The target is Group-specific protein from Bacillus: MNTTQNMQKERIKEELIRFCKEGVYTDGFNAEFQEELIKNADKIADILISDECQVDMDNLKDEIEDAIRVYVLLR

The starting binder is a nanobody, numbered sequentially along its chain: QLQLVESGGGLVQAGGSLRLSCTASGSIYPMGWFRQGPGKEREFVAYILRRGYGTYYADSVKGRFTISRDNAKNTLYLQMNSLKSEDTAVYYCAAGPRENLATPSVWGKGTRVTVSS

Co-folded model of the target and the binder:
């Protein structure tokens, strides 16, 4: 993983944690699920940081929502 | 109003192939296929991200099924190869609007696939 991908991953993790703590994802979302997402922020960010995907850093809310759904489907 | 309509199901011999289609009414979402076999809970099969680059599969279908999408036609595909009797199920096209991240919230009516030996 190159320097740009490392910077993007860390920003993705920061935004995921912020969205969870700020209550951005509400309906069907409980505190236990939010804790799970924060604990697994590294894995969730890795879904977006891959050789096959290019993350749209201008639309992180959408990208992170997609990654969360993939994480849920594969866990 | 997002609407999903599946097609392409049918009866097929074990080892055979089948291609399912799902036409969406124009919204772009991450989309996927789920299935429900007789007496079983609905299970994840395959998922594709809204731009078509990321694809994800249940372990039971990896290497046999291929998900793809044609956004110009608003159509999602599932190519099913090397079919087995355990693949017998009703296959559902599903999409996940942003409000409910835990499960897809929009579902098609399903298309039946029966794999005979």
């Amino acid at each position: 993983m190159n320097t740009t991908q490392n910077m993007q991953k860390e920003r993705i993790k920061e935004e995921l944690i912020r969205f969870c703590k700020e209550g951005v994802y509400t309906d069907g979302f409980n505190a236990e699920f939010q804790e799970e997402l924060i604990k697994n922020a590294d894995k969730i960010a890795d879904i977006l940081i891959s050789d096959e995907c290019q993350v749209d850093m201008d639309n992180l809310k959408d990208e992170i929502e997609d990654a969360i759904r993939v994480y849920v489907l594969l866990r | 109003q997002l609407q999903l309509v599946e097609s392409g199901g049918g009866l097929v011999q074990a080892g055979g192939s089948l291609r399912l289609s799902c036409t969406a009414s124009g919204s772009i979402y991450p989309m996927g296929w789920f299935r429900q076999g007789p007496g079983k809970e609905r299970e994840f099969v395959a998922y594709i991200l809204r731009r078509g680059y990321g694809t994800y599969y249940a372990d039971s279908v990896k290497g046999r099924f291929t998900i793809s999408r044609d956004n110009a036609k608003n159509t999602l595909y599932l190519q099913m190869n090397s079919l087995k009797s355990e693949d017998t199920a009703v296959y559902y096209c599903a999409a996940g609007p942003r409000e409910n991240l835990a499960t897809p919230s929009v579902w098609g009516k399903g298309t039946r696939v029966t794999v005979s030996s």

All structures and binding effects described here are predicted by computation, not measured in a laboratory.

Trial 1 makes T103->V in the binder, where the threonine's backbone hydrogen-bonds to target R69. The substitution is predicted to be neutral, so the starting design stays. Valine only grazes target R69, and binder R98 loses its salt bridges to target D62 and E65, which suggests that those bridges contribute little.

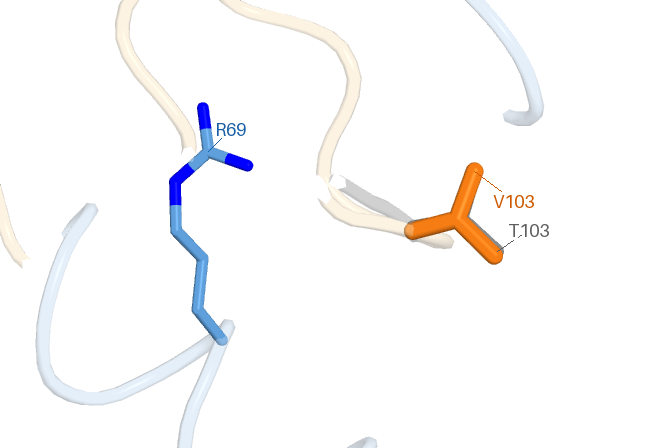
T103->V beside target R69, with the old side chain in gray, the new one in orange and the target in blue. Throughout, dashed lines are the polar contacts of just the one model drawn; the discussion ignores those that don't recur across predictions.

Trial 2 tries L49->R + G96->Q. Binder L49 rests against target D66, while G96 just reaches target R69. The pair is predicted to be neutral and is not kept. The arginine forms salt bridges with target E63 and D66, and the glutamine meets target R69 and V72. However, the binder shifts and its R50 loses a bridge to target D66, so gains and losses may cancel.

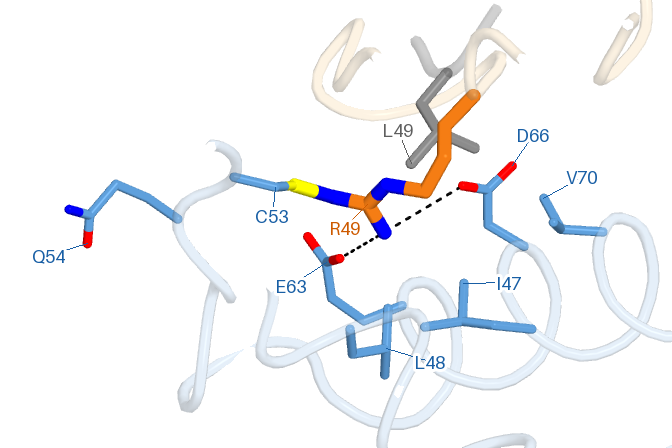
L49->R among target residues including E63, D66 and V70.

Trial 3 changes only that glycine at the edge of target R69, with G96->Y. This is predicted to improve binding, giving a new best design so far. The tyrosine lies against target R69, while binder Y47 and the backbone of binder R50 gain hydrogen bonds to target D66. An aromatic ring offers arginine a broad surface that glycine lacks, which probably helps. Binder R98 again loses its salt bridges.

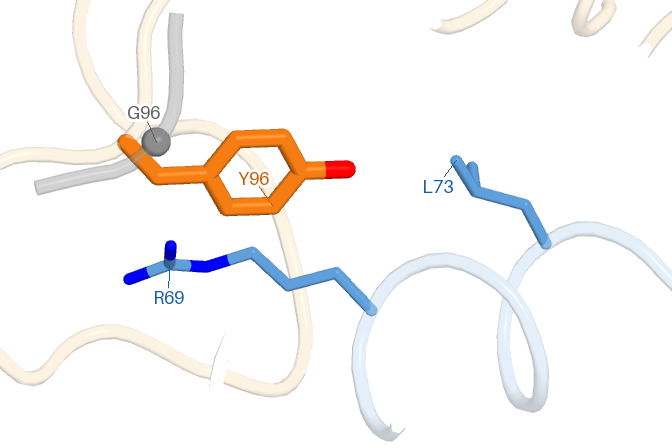
G96->Y with target R69 and L73.

Trial 4 adds G54->R + Y56->L to the Y96 design. Binder G54 has no stable contact, whereas Y56 lies against target I47, V70 and L74 and hydrogen-bonds to the backbone of that isoleucine. The pair is predicted to be strongly deleterious and is dropped. No reliable bound arrangement emerges. Leucine cannot make the tyrosine's hydrogen bond, but the bulky new arginine could also be responsible.

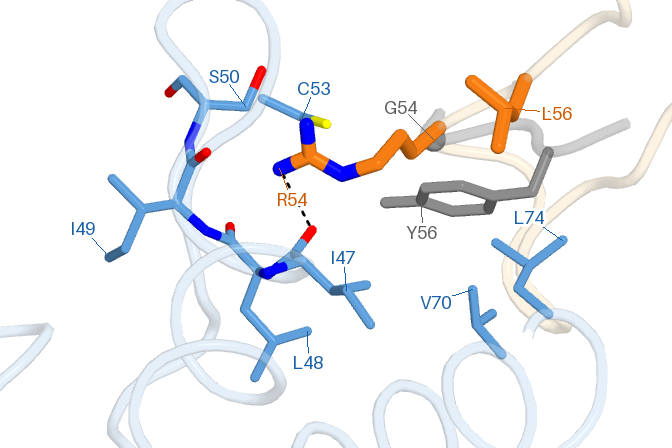
G54->R + Y56->L near target I47, S50, V70 and L74.

In trial 5, the substitutions are Y47->V + E99->Q. Binder Y47 hydrogen-bonds to target D66 and covers target R69, V70 and L73, and E99 touches target Y25. The effect is predicted to be neutral, and neither is retained. Valine keeps only the contact with target L73, while glutamine brushes target V24, T26, D27 and R69. These thinner contacts do not explain why the design holds its ground.

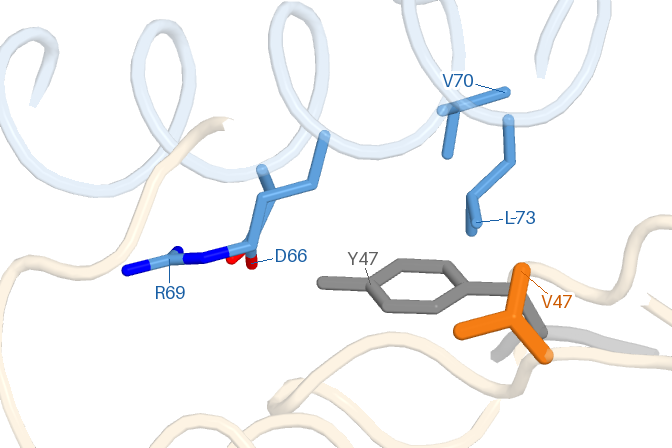
Y47->V facing target D66, R69, V70 and L73.

Trial 6, Y47->E + R51->N, replaces the same tyrosine along with an arginine that lightly touches target D56 and E63. It is predicted to impair binding severely and is discarded. The binder cannot be placed with confidence. A glutamate near target D66 and the loss of a positive charge may both suit this acidic surface poorly.

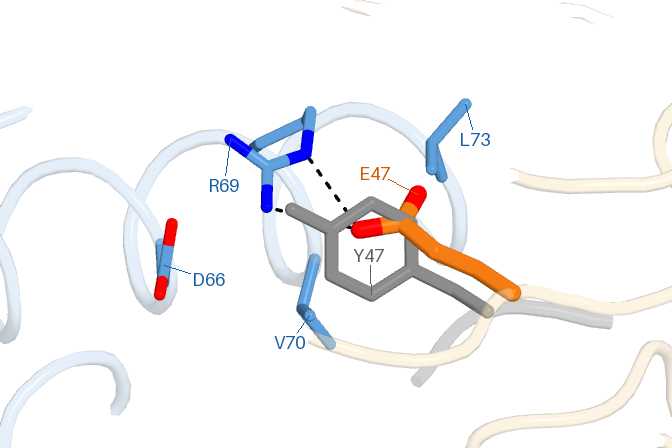
Y47->E with target D66, R69, V70 and L73.

Trial 7 applies R51->G + G54->L to that lightly engaged arginine and a glycine with no lasting contact. The combination is predicted to be deleterious and is set aside. G51 finds no steady partner, L54 only skims target I47 and S50, and binder R50 no longer presses against target D62. Lost charge or altered loop flexibility could account for the result.

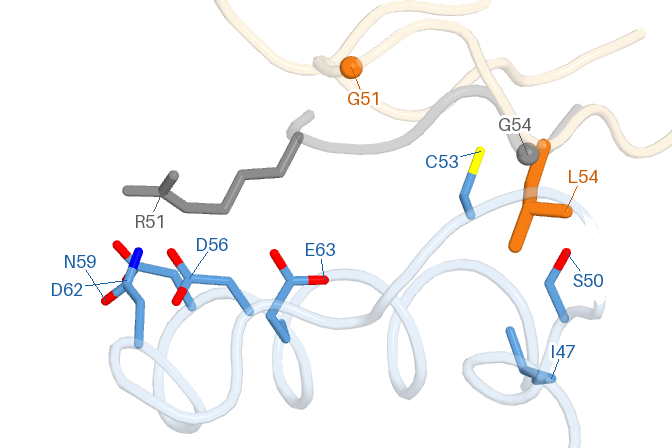
R51->G + G54->L near target I47, S50, D56 and E63.

Trial 8 replaces two binder tyrosines that both contact target R69, through Y47->Q + Y96->D. This is predicted to be highly deleterious, so both tyrosines stay. There is no dependable model of the complex, but removing two rings around the arginine and adding an acid near an acidic helix are plausible causes.

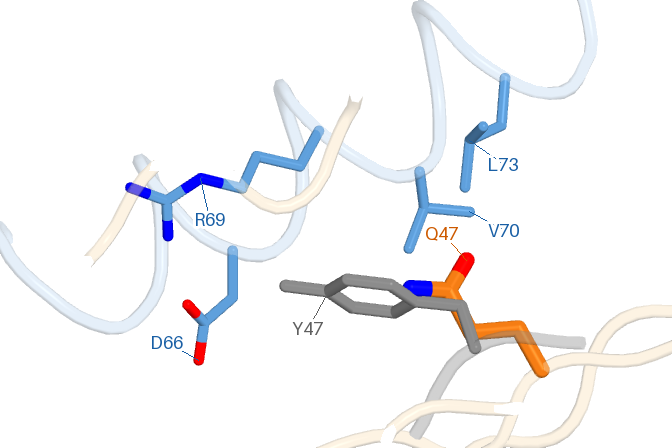
Y47->Q opposite target D66, R69, V70 and L73.

Trial 9 makes L49->F + Y96->L, at residues resting on target D66 and R69, respectively. The pair is predicted to impair binding and is not carried forward. Phenylalanine reaches target I47, L48, C53 and D66, and leucine touches target R69 and L73. Meanwhile, binder Y47 loses its hydrogen bond to target D66 and its packing against target R69, and binder F44 leaves target L73. The new contacts seem to displace more useful ones.

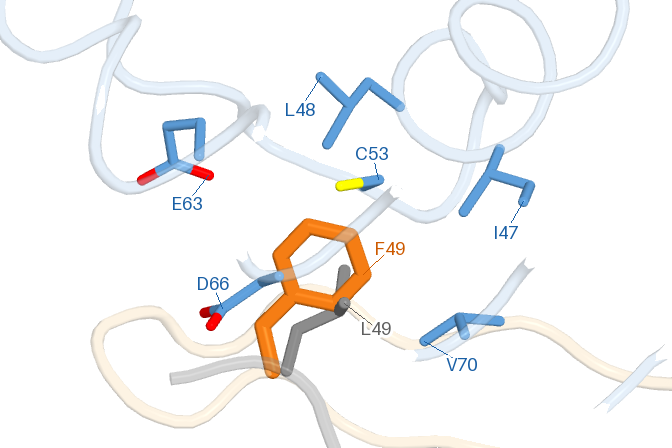
L49->F among target I47, L48, C53 and D66.

Trial 10 combines Y96->E + A102->F, changing the ring beside target R69 and an alanine that grazes target V72. The result is predicted to be deleterious, and the best design so far stands. Phenylalanine settles against target F33 and V72, but glutamate makes no steady contact, and binder Y47 loses its hydrogen bond to target D66. An opposite charge near an arginine apparently does not guarantee a salt bridge.

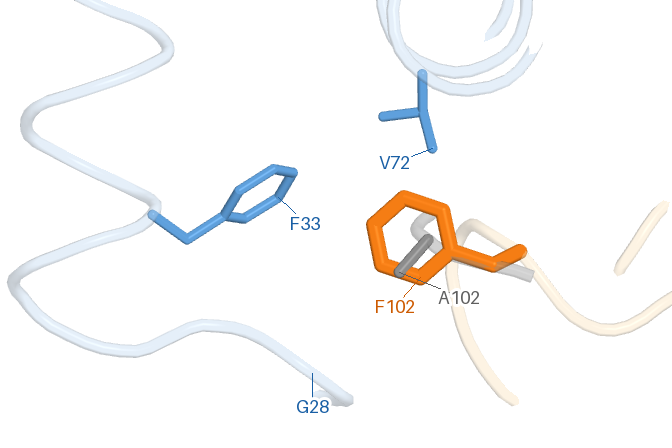
A102->F beside target G28, F33 and V72.

Trial 11 returns to the binder residues on target D66 and R69 with L49->Y + Y96->L. It is predicted to impair binding greatly and is rejected. No credible binding position is found. The variant differs from that of trial 9 only by a hydroxyl at position 49, which may be hard to accommodate near target I47 and L48.

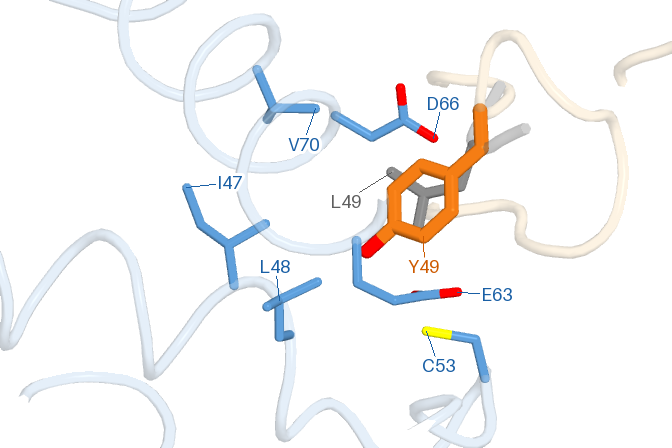
L49->Y among target I47, L48, C53 and D66.

Trial 12 tests Y47->V alone, removing the tyrosine that spans target D66, R69, V70 and L73. The substitution is predicted to be deleterious and is not adopted. Valine still meets target V70 and L73, but the hydrogen bonds from binder position 47 and the R50 backbone to target D66 disappear. Tyrosine's reach and hydroxyl therefore seem useful, and E99->Q may have offset their loss in trial 5.

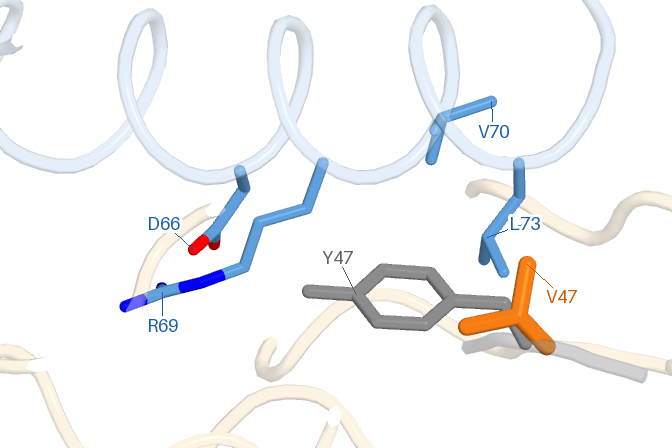
Y47->V with target D66, R69, V70 and L73.

Trial 13 introduces R50->Q + Y56->L. Binder R50 forms salt bridges with target D62, E65 and D66, while Y56 covers target I47, V70 and L74. Together they are predicted to be severely deleterious, and both are dropped. The complex is too uncertain to show new contacts. Uncharged glutamine cannot replace the bridges, though the lost tyrosine may matter as much.

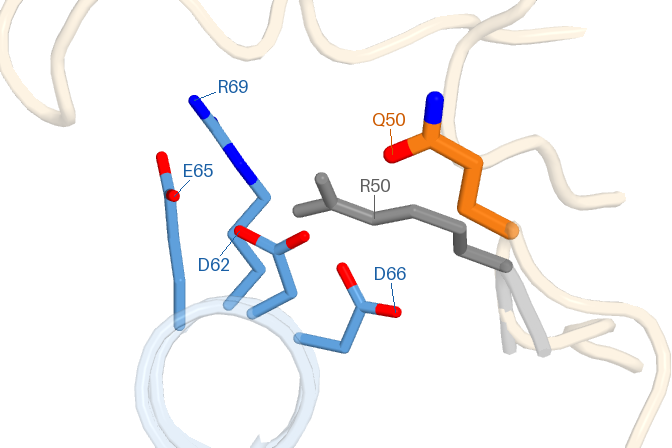
R50->Q facing target D62, E65, D66 and R69.

Trial 14 makes Y53->M + Y96->Q, where binder Y53 skims target E52 and Y96 lies on target R69. The pair is predicted to impair binding and is left behind. Methionine brushes target E52 and C53. Glutamine still contacts target R69, but binder Y47 loses its packing there and binder N100 its backbone hydrogen bond. The ring at position 96 may help organize its neighbours, although this trial does not isolate it.

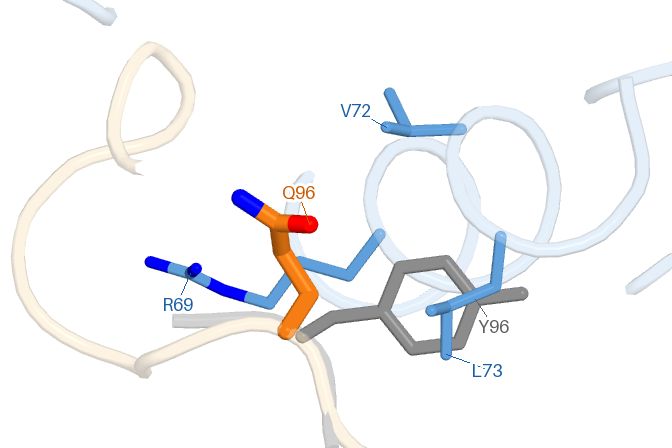
Y96->Q near target R69, V72 and L73, with the old binder superimposed on the new pose.

Trial 15 tries Y47->S + L101->N, altering the tyrosine on the target's D66 to L73 stretch and a leucine nestled against target Y25, E65 and I68. This is predicted to be deleterious, so neither is kept. The binder shifts, leaving serine scarcely touching target V70 and asparagine against target F33, with a hydrogen bond to target R75. Binder R50 loses its bridge to target D62. Small polar groups probably anchor these patches less well.

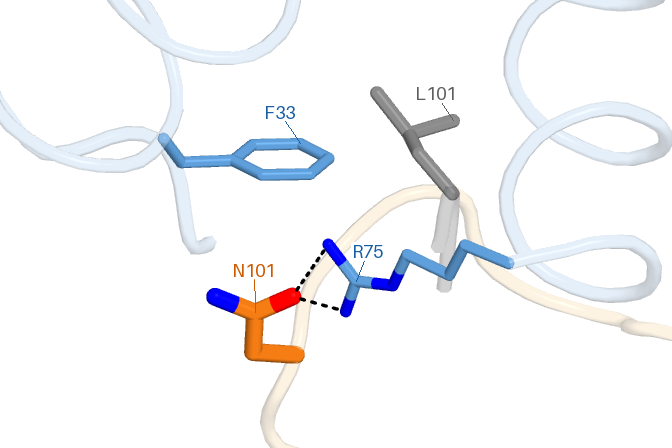
L101->N near target F33 and R75, with the old binder superimposed on the new pose.

Trial 16, R50->H + Y56->L, again changes the arginine at the target's acidic cluster and the tyrosine on target I47, V70 and L74. It is predicted to impair binding sharply and is discarded. No trustworthy complex results. Histidine is shorter than arginine and mostly uncharged, so it is probably a poor replacement. Still, all the variants carrying Y56->L fare this badly, making that substitution a shared suspect.

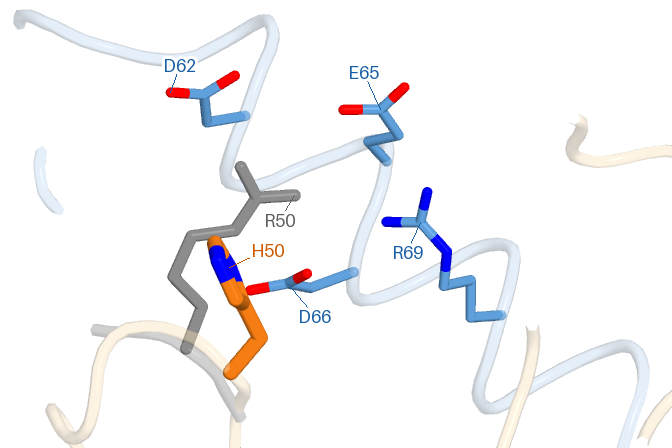
R50->H facing target D62, E65, D66 and R69.

Trial 17 makes G52->S + Y53->G. Binder G52 has no stable contact, and Y53 only brushes target E52. The pair is predicted to be beneficial and joins Y96 in the best design so far. Serine lightly touches target C53, Q54 and E63, and glycine grazes target C53. Nearby, binder R51 now lies against target D56 and D62, and binder Y47 against target D66, although binder R50 loses its bridge to that aspartate. Moving the glycine may let the loop settle closer.

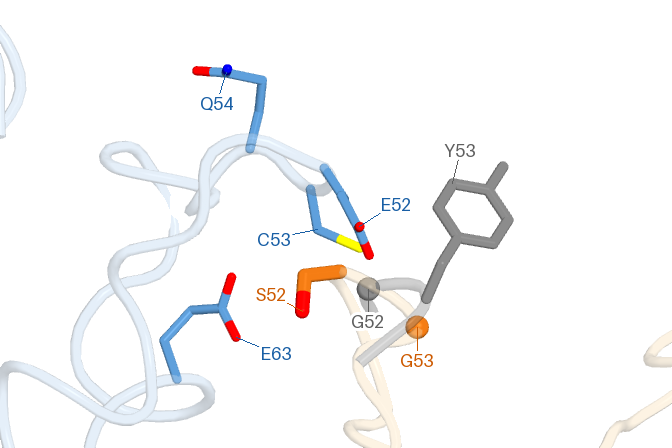
G52->S + Y53->G beside target E52, C53, Q54 and E63.

Trial 18 applies Y56->M to this new design, replacing the tyrosine that hydrogen-bonds to the target I47 backbone and covers the adjoining hydrophobic patch. The change is predicted to impair binding, so Y56 stays. Methionine makes no lasting contact, the binder moves, and its Y47 loses the hydrogen bond to target D66. Hydrophobicity alone seems insufficient here, consistent with the leucine variants.

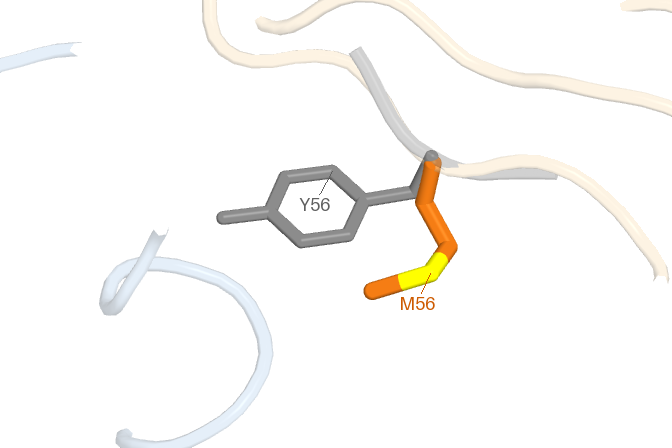
Y56->M with the old binder superimposed on the new pose and no target residue in drawing range.

Trial 19 combines M31->T + A102->K. Binder M31 has no steady contact, and A102 just reaches target D27 and V72. The pair is predicted to improve binding, and both are kept. T31 also lacks a stable partner, but K102 lies along target D27, F33 and V72, hydrogen-bonding to the target G28 backbone and, through its own backbone, to target D27. Binder R50 regains its bridge to target D66. Lysine's long hydrocarbon stem and polar tip plausibly suit this site despite the nearby positive charge of target R75, though T31 may contribute indirectly.

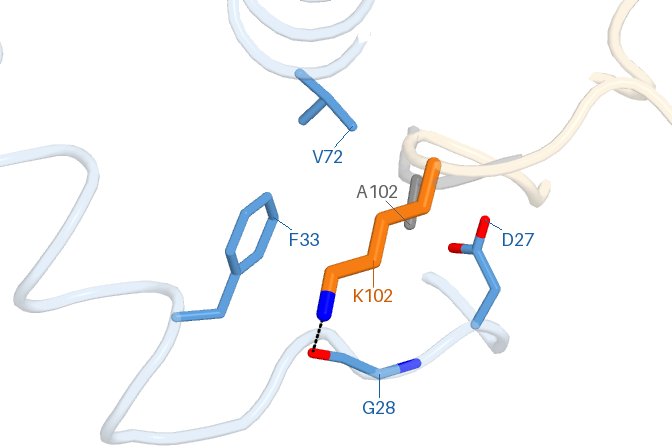
A102->K with target D27, G28, F33 and V72.

The best design overall carries M31->T + G52->S + Y53->G + G96->Y + A102->K, has a confidently modelled interface, and is predicted to bind far better than the start: QLQLVESGGGLVQAGGSLRLSCTASGSIYPTGWFRQGPGKEREFVAYILRRSGGTYYADSVKGRFTISRDNAKNTLYLQMNSLKSEDTAVYYCAAYPRENLKTPSVWGKGTRVTVSS

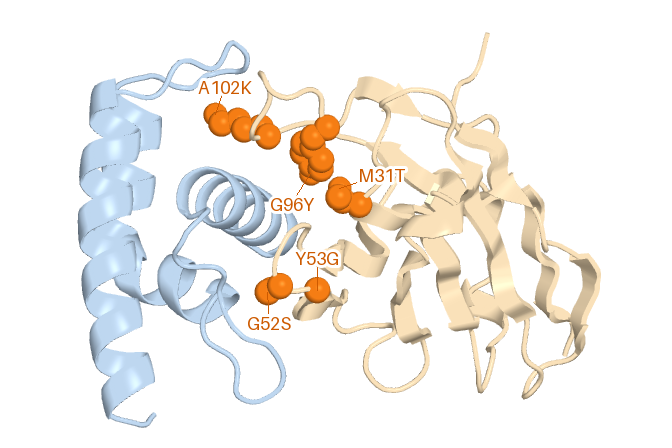
The final complex, with the target in pale blue, the binder in pale orange and the side chains that differ from the start as orange spheres.

Against this target, the predictions favor tyrosines at binder positions 47, 56 and 96. Y47 and Y96 contact target R69, Y47 also hydrogen-bonds to target D66, and Y56 combines hydrophobic packing with a hydrogen bond to the target I47 backbone. Binder F34 and F44, never varied, cover the patch at target L73 and L74. With less certainty, because the evidence comes from paired substitutions, the predictions also favor arginines at binder positions 50 and 51 facing the acids around target D62, followed by a small serine and glycine. The same holds for a hydrophobic L101 against target Y25, F29 and I68, and for K102 along the target's D27 and G28 loop.

The predictions disfavor trading the three tyrosines for smaller or acidic residues, removing positive charge opposite the acidic cluster, and putting tyrosine at binder position 49. New contacts are expected to help most when they leave the existing anchors in place.